User: What is the target?

Expert: It is a PadR N-terminal domain-containing transcription regulator from an unclassified Roseburia, and the sequence may cover just one domain.

User: Here is the target: MSNQDTFKKGSVELLVLALLQESNLYGYQISQLVKERSGNILTIPEGSMYPTLYRLEDKGYISGEKRKIGKRLTRVYYHLEPAGKDYLKELLDSFYTVNKAIERVLNYDAAEQCKNAEGDSNE

And here is the starting nanobody: QVQLQESGGGLVQAGGSLRLSCAASGSTISKYVATWYRQAPGKQREWVATMNTDGGAHYASSVEGRFTLSRDNAKNTVYLQMNSLKPEDTAVYYCNLRRRIDRYWGQGTQVTVSS

Predicted structure:
């Protein structure tokens, strides 16, 4: 498992839900959008994405609908359900809150904290 | 072939309670994501609550804290307990079961909340 794979673990649900909030998409479109928007850093092959899609379906967050594209060709388009929209809001809030907290740990400045403690001194 | 029968609707005064039932036949209800919708006259259908296949529940903000989903696998039935009912809860309530691309609907049950 690469370092990038370790960091992207757990983000696939967030990315799928965020993209489906914008439009209804089939699996290939989701895979391509993640790759394109991340500047080719995040690559989630279509086949490896379906376990996540099925889990999101079982949770009631997304739904699939068959659409005929031609005489005998169909694709499954996914769309975001209301429960999924609520979950996405919670995931986004958690993602940014945790990332901000991580940045505060990584960027901790002891001199700055000492200055703040002096400024808050009361007897 | 899966068939759904909703029941438990009726007339109730504001502040009262009702329990809606969605009984399934032809398949095991726990295989499906179960969703309640409601539709008042002249309005679009509104999502109310969803139970996922492992039994977790999700609610619209307008009903959270007042409505509770439950499932009885032995009776193959999903329930919607509606407490602290308000006139704006008046609607026909529909049960929906979904698994992948399969979708089944009940006929609806009328809930009327008088002030």
């Amino acid at each position: 498992m690469s370092n990038q794979d370790t960091f992207k673990k757990g983000s696939v649900e967030l990315l799928v839900l965020a993209l489906l909030q914008e439009s209804n998409l089939y699996g290939y479109q989701i895979s391509q959008l993640v790759k394109e928007r991340s500047g080719n850093i995040l690559t989630i092959p279509e086949g490896s994405m379906y376990p996540t899609l099925y889990r999101l379906e079982d949770k009631g967050y997304i739904s699939g609908e068959k659409r005929k594209i031609g005489k005998r060709l169909t694709r499954v388009y996914y769309h975001l359900e209301p429960a999924g929209k609520d979950y996405l809001k919670e995931l986004l809030d958690s993602f940014y809150t945790v990332n901000k907290a991580i940045e505060r740990v990584l960027n901790y400045d002891a001199a700055e904290q000492c200055k703040n403690a002096e400024g808050d001194s009361n007897e | 072939q899966v068939q759904l029968q909703e029941s438990g609707g009726g007339l109730v005064q504001a502040g009262g309670s009702l329990r809606l039932s969605c009984a399934a036949s032809g398949s095991t209800i726990s295989k499906y994501v179960a969703t309640w919708y409601r539709q008042a006259p002249g309005k679009q259908r509104e999502w109310v609550a969803t139970m996922n296949t492992d039994g977790g529940a999700h609610y619209a903000s307008s009903v959270e804290g007042r409505f509770t989903l439950s499932r009885d696998n032995a009776k193959n039935t999903v329930y919607l307990q509606m407490n602290s009912l308000k006139p704006e809860d008046t609607a026909v309530y529909y049960c929906n079961l979904r698994r992948r691309i399969d979708r089944y609907w009940g006929q609806g049950t009328q809930v009327t909340v008088s002030s």

Where is the site?

Expert: Numbering runs sequentially along each chain, with no antibody scheme. The target site spans helical residues Tyr54, Glu57 to Lys59, Pro82, Ala83 and Asp86, strand residues Ser63 to Lys66 and Val76, and loop residues Gly60, Tyr61 and Glu81. All structures and binding outcomes here are computational predictions, and none has been measured. Each design is compared with the parent, the best so far.

User: What does R103K do in CDR3?

Expert: It is predicted to stabilize the complex. Arg103 hydrogen-bonds to the backbone of target Gly64, whereas lysine forms a salt bridge with target Glu65. That charge pairing may explain the gain, and this design becomes the parent.

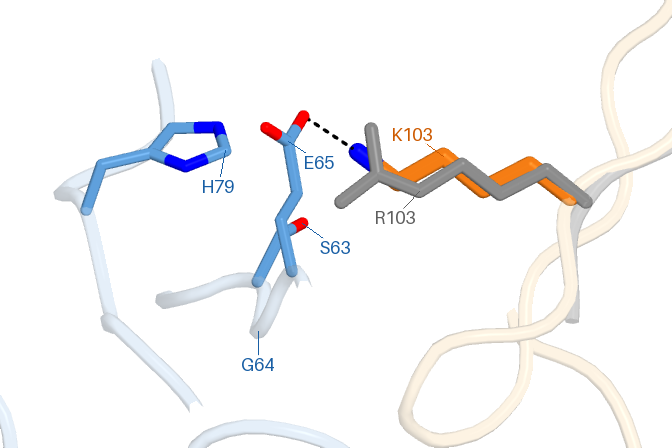
R103K beside target Gly64 and Glu65, with the old side chain gray, the new one orange and target residues blue. Only one of the repeated predictions is pictured each time, with dashes for its possible hydrogen bonds; some don't hold up in repeat predictions, and the text doesn't count them.

User: What about R100H, in the same loop?

Expert: This mutation is predicted to destabilize the complex, so Arg100 stays. Arginine packs against target Tyr54 and forms salt bridges with Glu57 and Asp58. Histidine, shorter and mostly uncharged, probably serves that acidic patch poorly, and no reliable pose emerges.

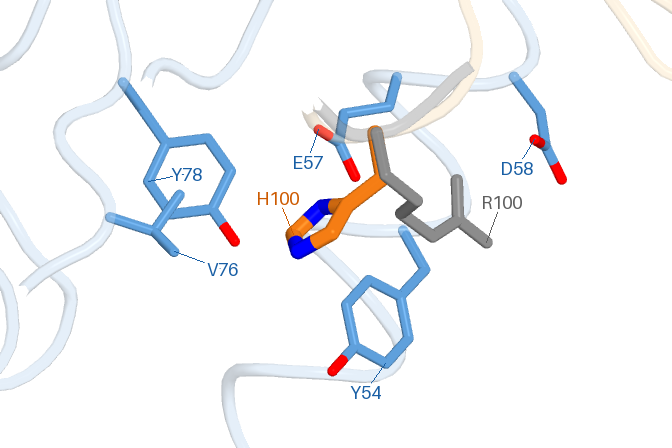
R100H near target Tyr54, Glu57 and Asp58.

User: And N52D in CDR2?

Expert: The prediction is a more stable complex. Asn52 rests against target Lys59, and aspartate keeps that contact while adding a salt bridge, plausibly because it offers the opposite charge in nearly the same shape. Asp52 is carried forward.

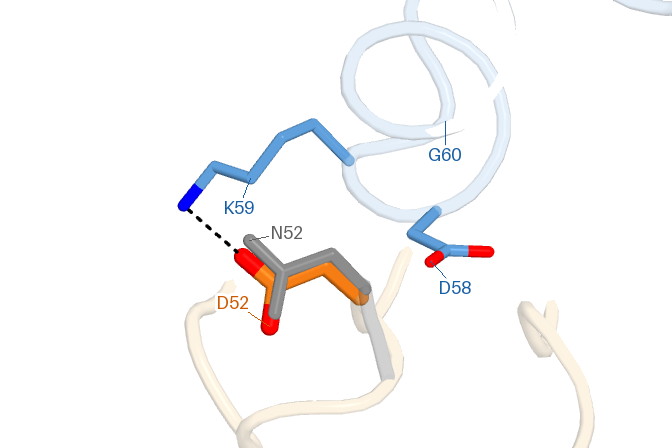
N52D beside target Asp58, Lys59 and Gly60.

User: How does I101P fare in CDR3?

Expert: It is predicted to destabilize the complex greatly and is dropped. Ile101 lies against target Glu65, Lys66 and Val76, but the proline design has no dependable placement. Proline restricts the backbone and removes its amide hydrogen, which may distort the loop.

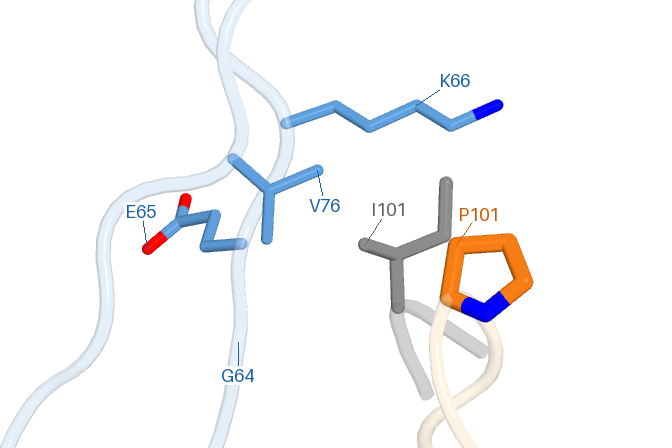
I101P near target Glu65, Lys66 and Val76.

User: What happens with T53I in CDR2?

Expert: Isoleucine is predicted to stabilize the complex and joins the parent. Like threonine, it touches target Asp58 and makes a backbone-to-backbone hydrogen bond with it. The unchanged contacts leave the gain unexplained.

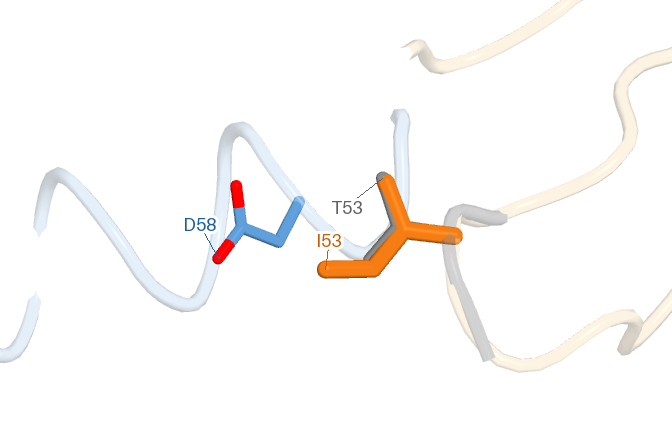
T53I beside target Asp58.

User: What about D52Y/Y59F/R100K together?

Expert: A large destabilization is predicted, and the parent stands. In the parent, Asp52 pairs with target Lys59, binder Tyr59 grazes target Asp86, and Arg100 engages the acidic patch. The new design has no convincing pose. Losing the aspartate's charge or arginine's broad charged tip could matter, but the effects cannot be separated.

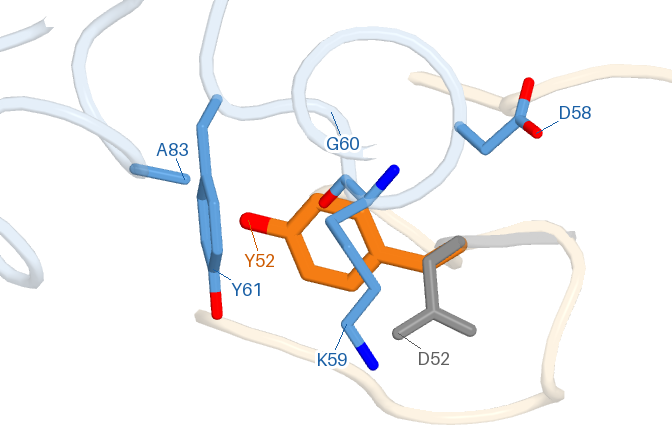
D52Y near target Asp58, Lys59 and Tyr61, with the variant laid onto the parent's pose.

User: And H58L in CDR2?

Expert: Leucine is predicted to destabilize the complex and is not kept. His58 packs against target Tyr61 and Ala83, while leucine retains only Tyr61. The lost contact or the lost polarity may be responsible.

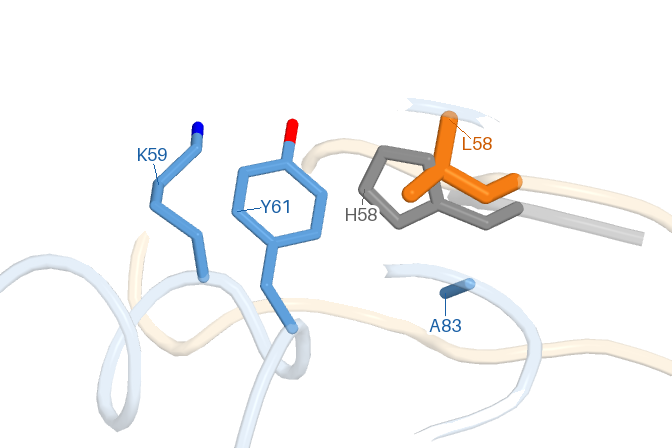
H58L near target Tyr61 and Ala83.

User: What does A34S do in CDR1?

Expert: Predicted stability is about the same, so Ala34 remains. Neither alanine nor serine makes steady contact with the target, so the added hydroxyl has no evident partner there.

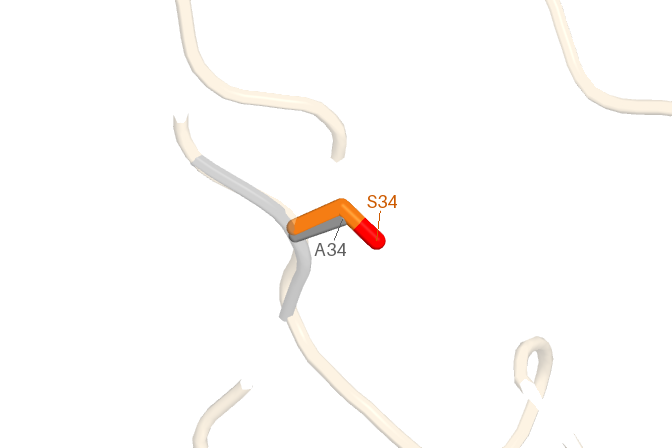
A34S, with no target residue close enough to be drawn.

User: How about R100Y?

Expert: It is predicted to destabilize the complex severely, and Arg100 stays. No trustworthy pose is found. Tyrosine could in principle pack against target Tyr54, but it cannot replace the salt bridges to Glu57 and Asp58, suggesting that bulk alone is insufficient.

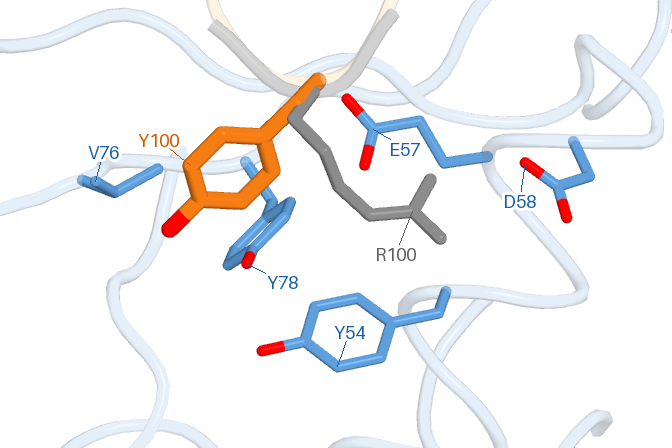
R100Y near target Tyr54, Glu57 and Asp58.

User: And H58N?

Expert: The complex is predicted to be about as stable as before, and His58 is retained. Asparagine keeps the contact with target Ala83 and gives up Tyr61, the reverse of leucine. Touching Ala83, or being polar, may therefore matter more than touching Tyr61.

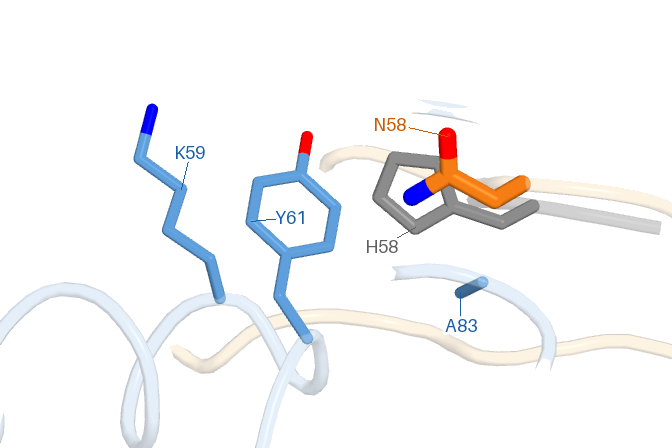
H58N near target Tyr61 and Ala83.

User: What comes of Y59N/R100E/K103Q?

Expert: Together they are predicted to destabilize the complex greatly, and none is kept. The nanobody adopts a different pose, where Glu100 packs against target Tyr96 and forms a salt bridge with target Lys100. Binder position 59 loses its faint contact with Asp86, and position 103 loses the hydrogen bond to the Gly64 backbone that lysine makes in this parent. Repulsion between Glu100 and the original acidic patch is a plausible cause, though it is not isolated.

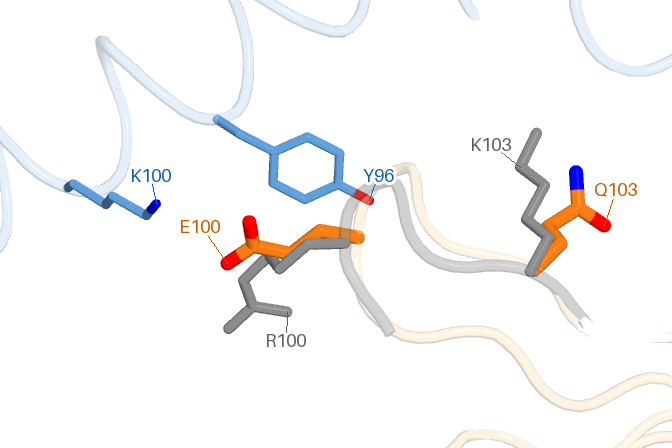
R100E and K103Q with target Tyr96 and Lys100, the old binder laid onto the new pose.

User: What about I53Y?

Expert: Tyrosine is predicted to destabilize the complex markedly, so Ile53 stays. The packing and backbone hydrogen bond with target Asp58 both persist, so the contacts do not explain the loss. The ring may simply be too bulky here.

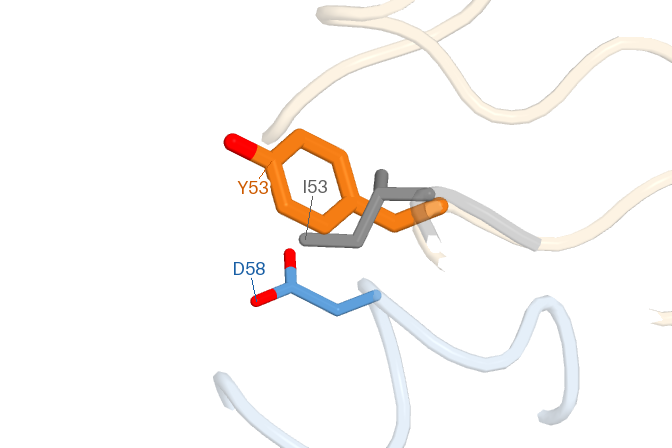
I53Y beside target Asp58.

User: And Y59F on its own?

Expert: Essentially no change in stability is predicted, and the parent keeps Tyr59. Either ring only brushes target Asp86. This suggests that the earlier D52Y/Y59F/R100K loss comes mainly from its other mutations.

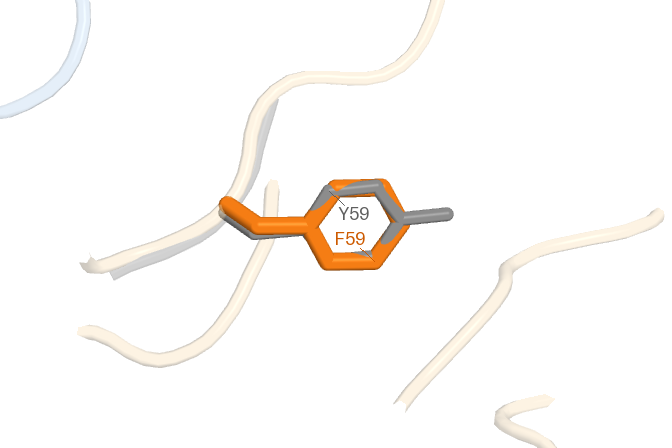
Y59F, with no target residue near enough to be shown.

User: How does V33Y fare in CDR1?

Expert: The complex is predicted to be far less stable, and Val33 remains. Valine sits against target Asp58 and Gly60, whereas the tyrosine design finds no reliable pose. Glycine lets a partner approach the backbone closely, probably leaving too little room for a ring.

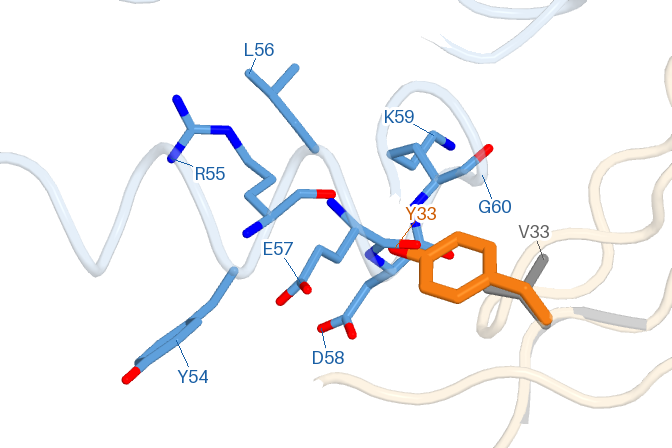
V33Y near target Asp58 and Gly60, with the variant laid onto the parent's pose.

User: What does D52G/A57T/I101T do?

Expert: The combination is predicted to stabilize the complex and becomes the parent. Gly52 gives up the salt bridge to target Lys59 and only skims Asp58 and Lys59, but binder Asp54 picks up that pairing, as in the starting design. Position 57 has no steady contact before or after. Ile101 touches target Lys66 and Val76 in the outgoing parent, and the smaller, polar threonine adds Gly64 and Glu65. It may fit the strand more closely, but no single mutation can take the credit.

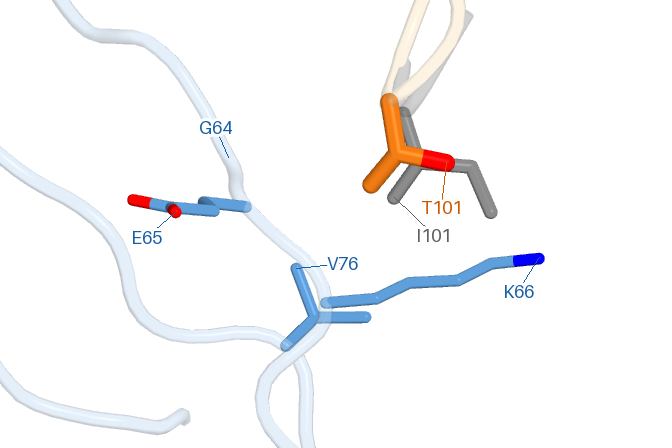
I101T against target Gly64, Glu65, Lys66 and Val76.

User: And G52A?

Expert: Predicted stability is roughly unchanged, so Gly52 stays. Alanine turns a glancing contact into packing against target Lys59, and binder His58 gains a hydrogen bond to that lysine's backbone. Added contacts do not always bring a predicted benefit.

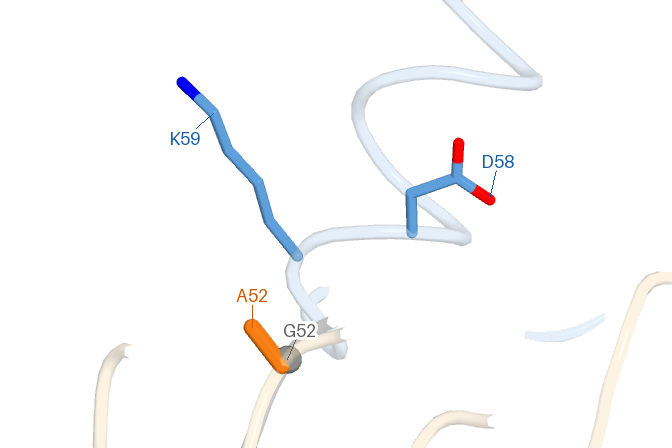
G52A beside target Asp58 and Lys59.

User: What about V33T/I53H/H58D?

Expert: These mutations are predicted to destabilize the complex strongly and are discarded. No credible pose remains to preserve the contacts of Val33 with target Asp58 and Gly60, Ile53 with Asp58, or His58 with Tyr61 and Ala83. Making these packing positions more polar may be costly, but their shares are unknown.

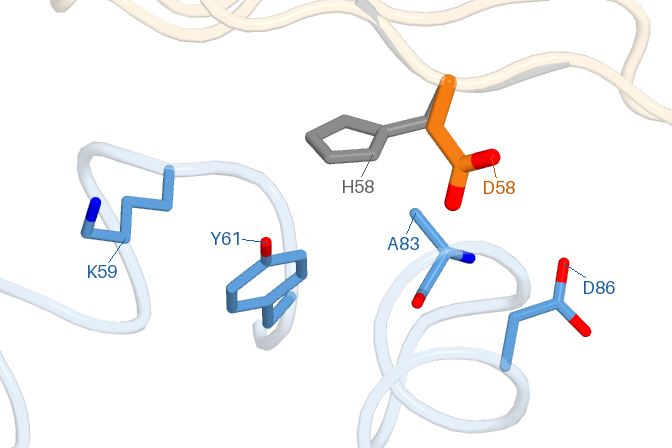
H58D near target Tyr61, Ala83 and Asp86, with the variant laid onto the parent's pose.

User: Which design is best overall?

Expert: The one carrying N52G/T53I/A57T/I101T/R103K relative to the start. It is predicted to form a far more stable complex, with moderate confidence in the modelled interface. Its sequence is: QVQLQESGGGLVQAGGSLRLSCAASGSTISKYVATWYRQAPGKQREWVATMGIDGGTHYASSVEGRFTLSRDNAKNTVYLQMNSLKPEDTAVYYCNLRRRTDKYWGQGTQVTVSS

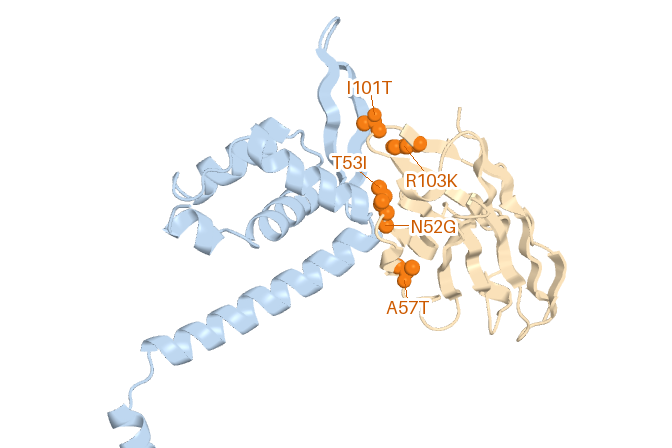
The final complex, with the target pale blue, the binder pale orange and side chains that differ from the start as orange spheres.

User: What does this target want from a binder?

Expert: The predictions favor arginine at binder position 100, facing target Tyr54, Glu57 and Asp58, and a nearby acid for target Lys59, supplied by Asp54 in the final design. They favor compact Val33 against Asp58 and Gly60, Ile53 with its backbone bond to Asp58, and histidine or asparagine at 58 against Ala83.

Along the target's strand, binder Thr101 covers Gly64 to Lys66 and Val76, though it is assessed only in combination. Lysine is preferred to arginine at 103, although its contacts vary between models. Binder Arg98 hydrogen-bonds to Ser63 and framework Trp47 packs against Pro82 and Ala83, but neither is varied.

The predictions disfavor replacing Arg100, or placing tyrosine at 33 or 53, leucine at 58 or proline at 101.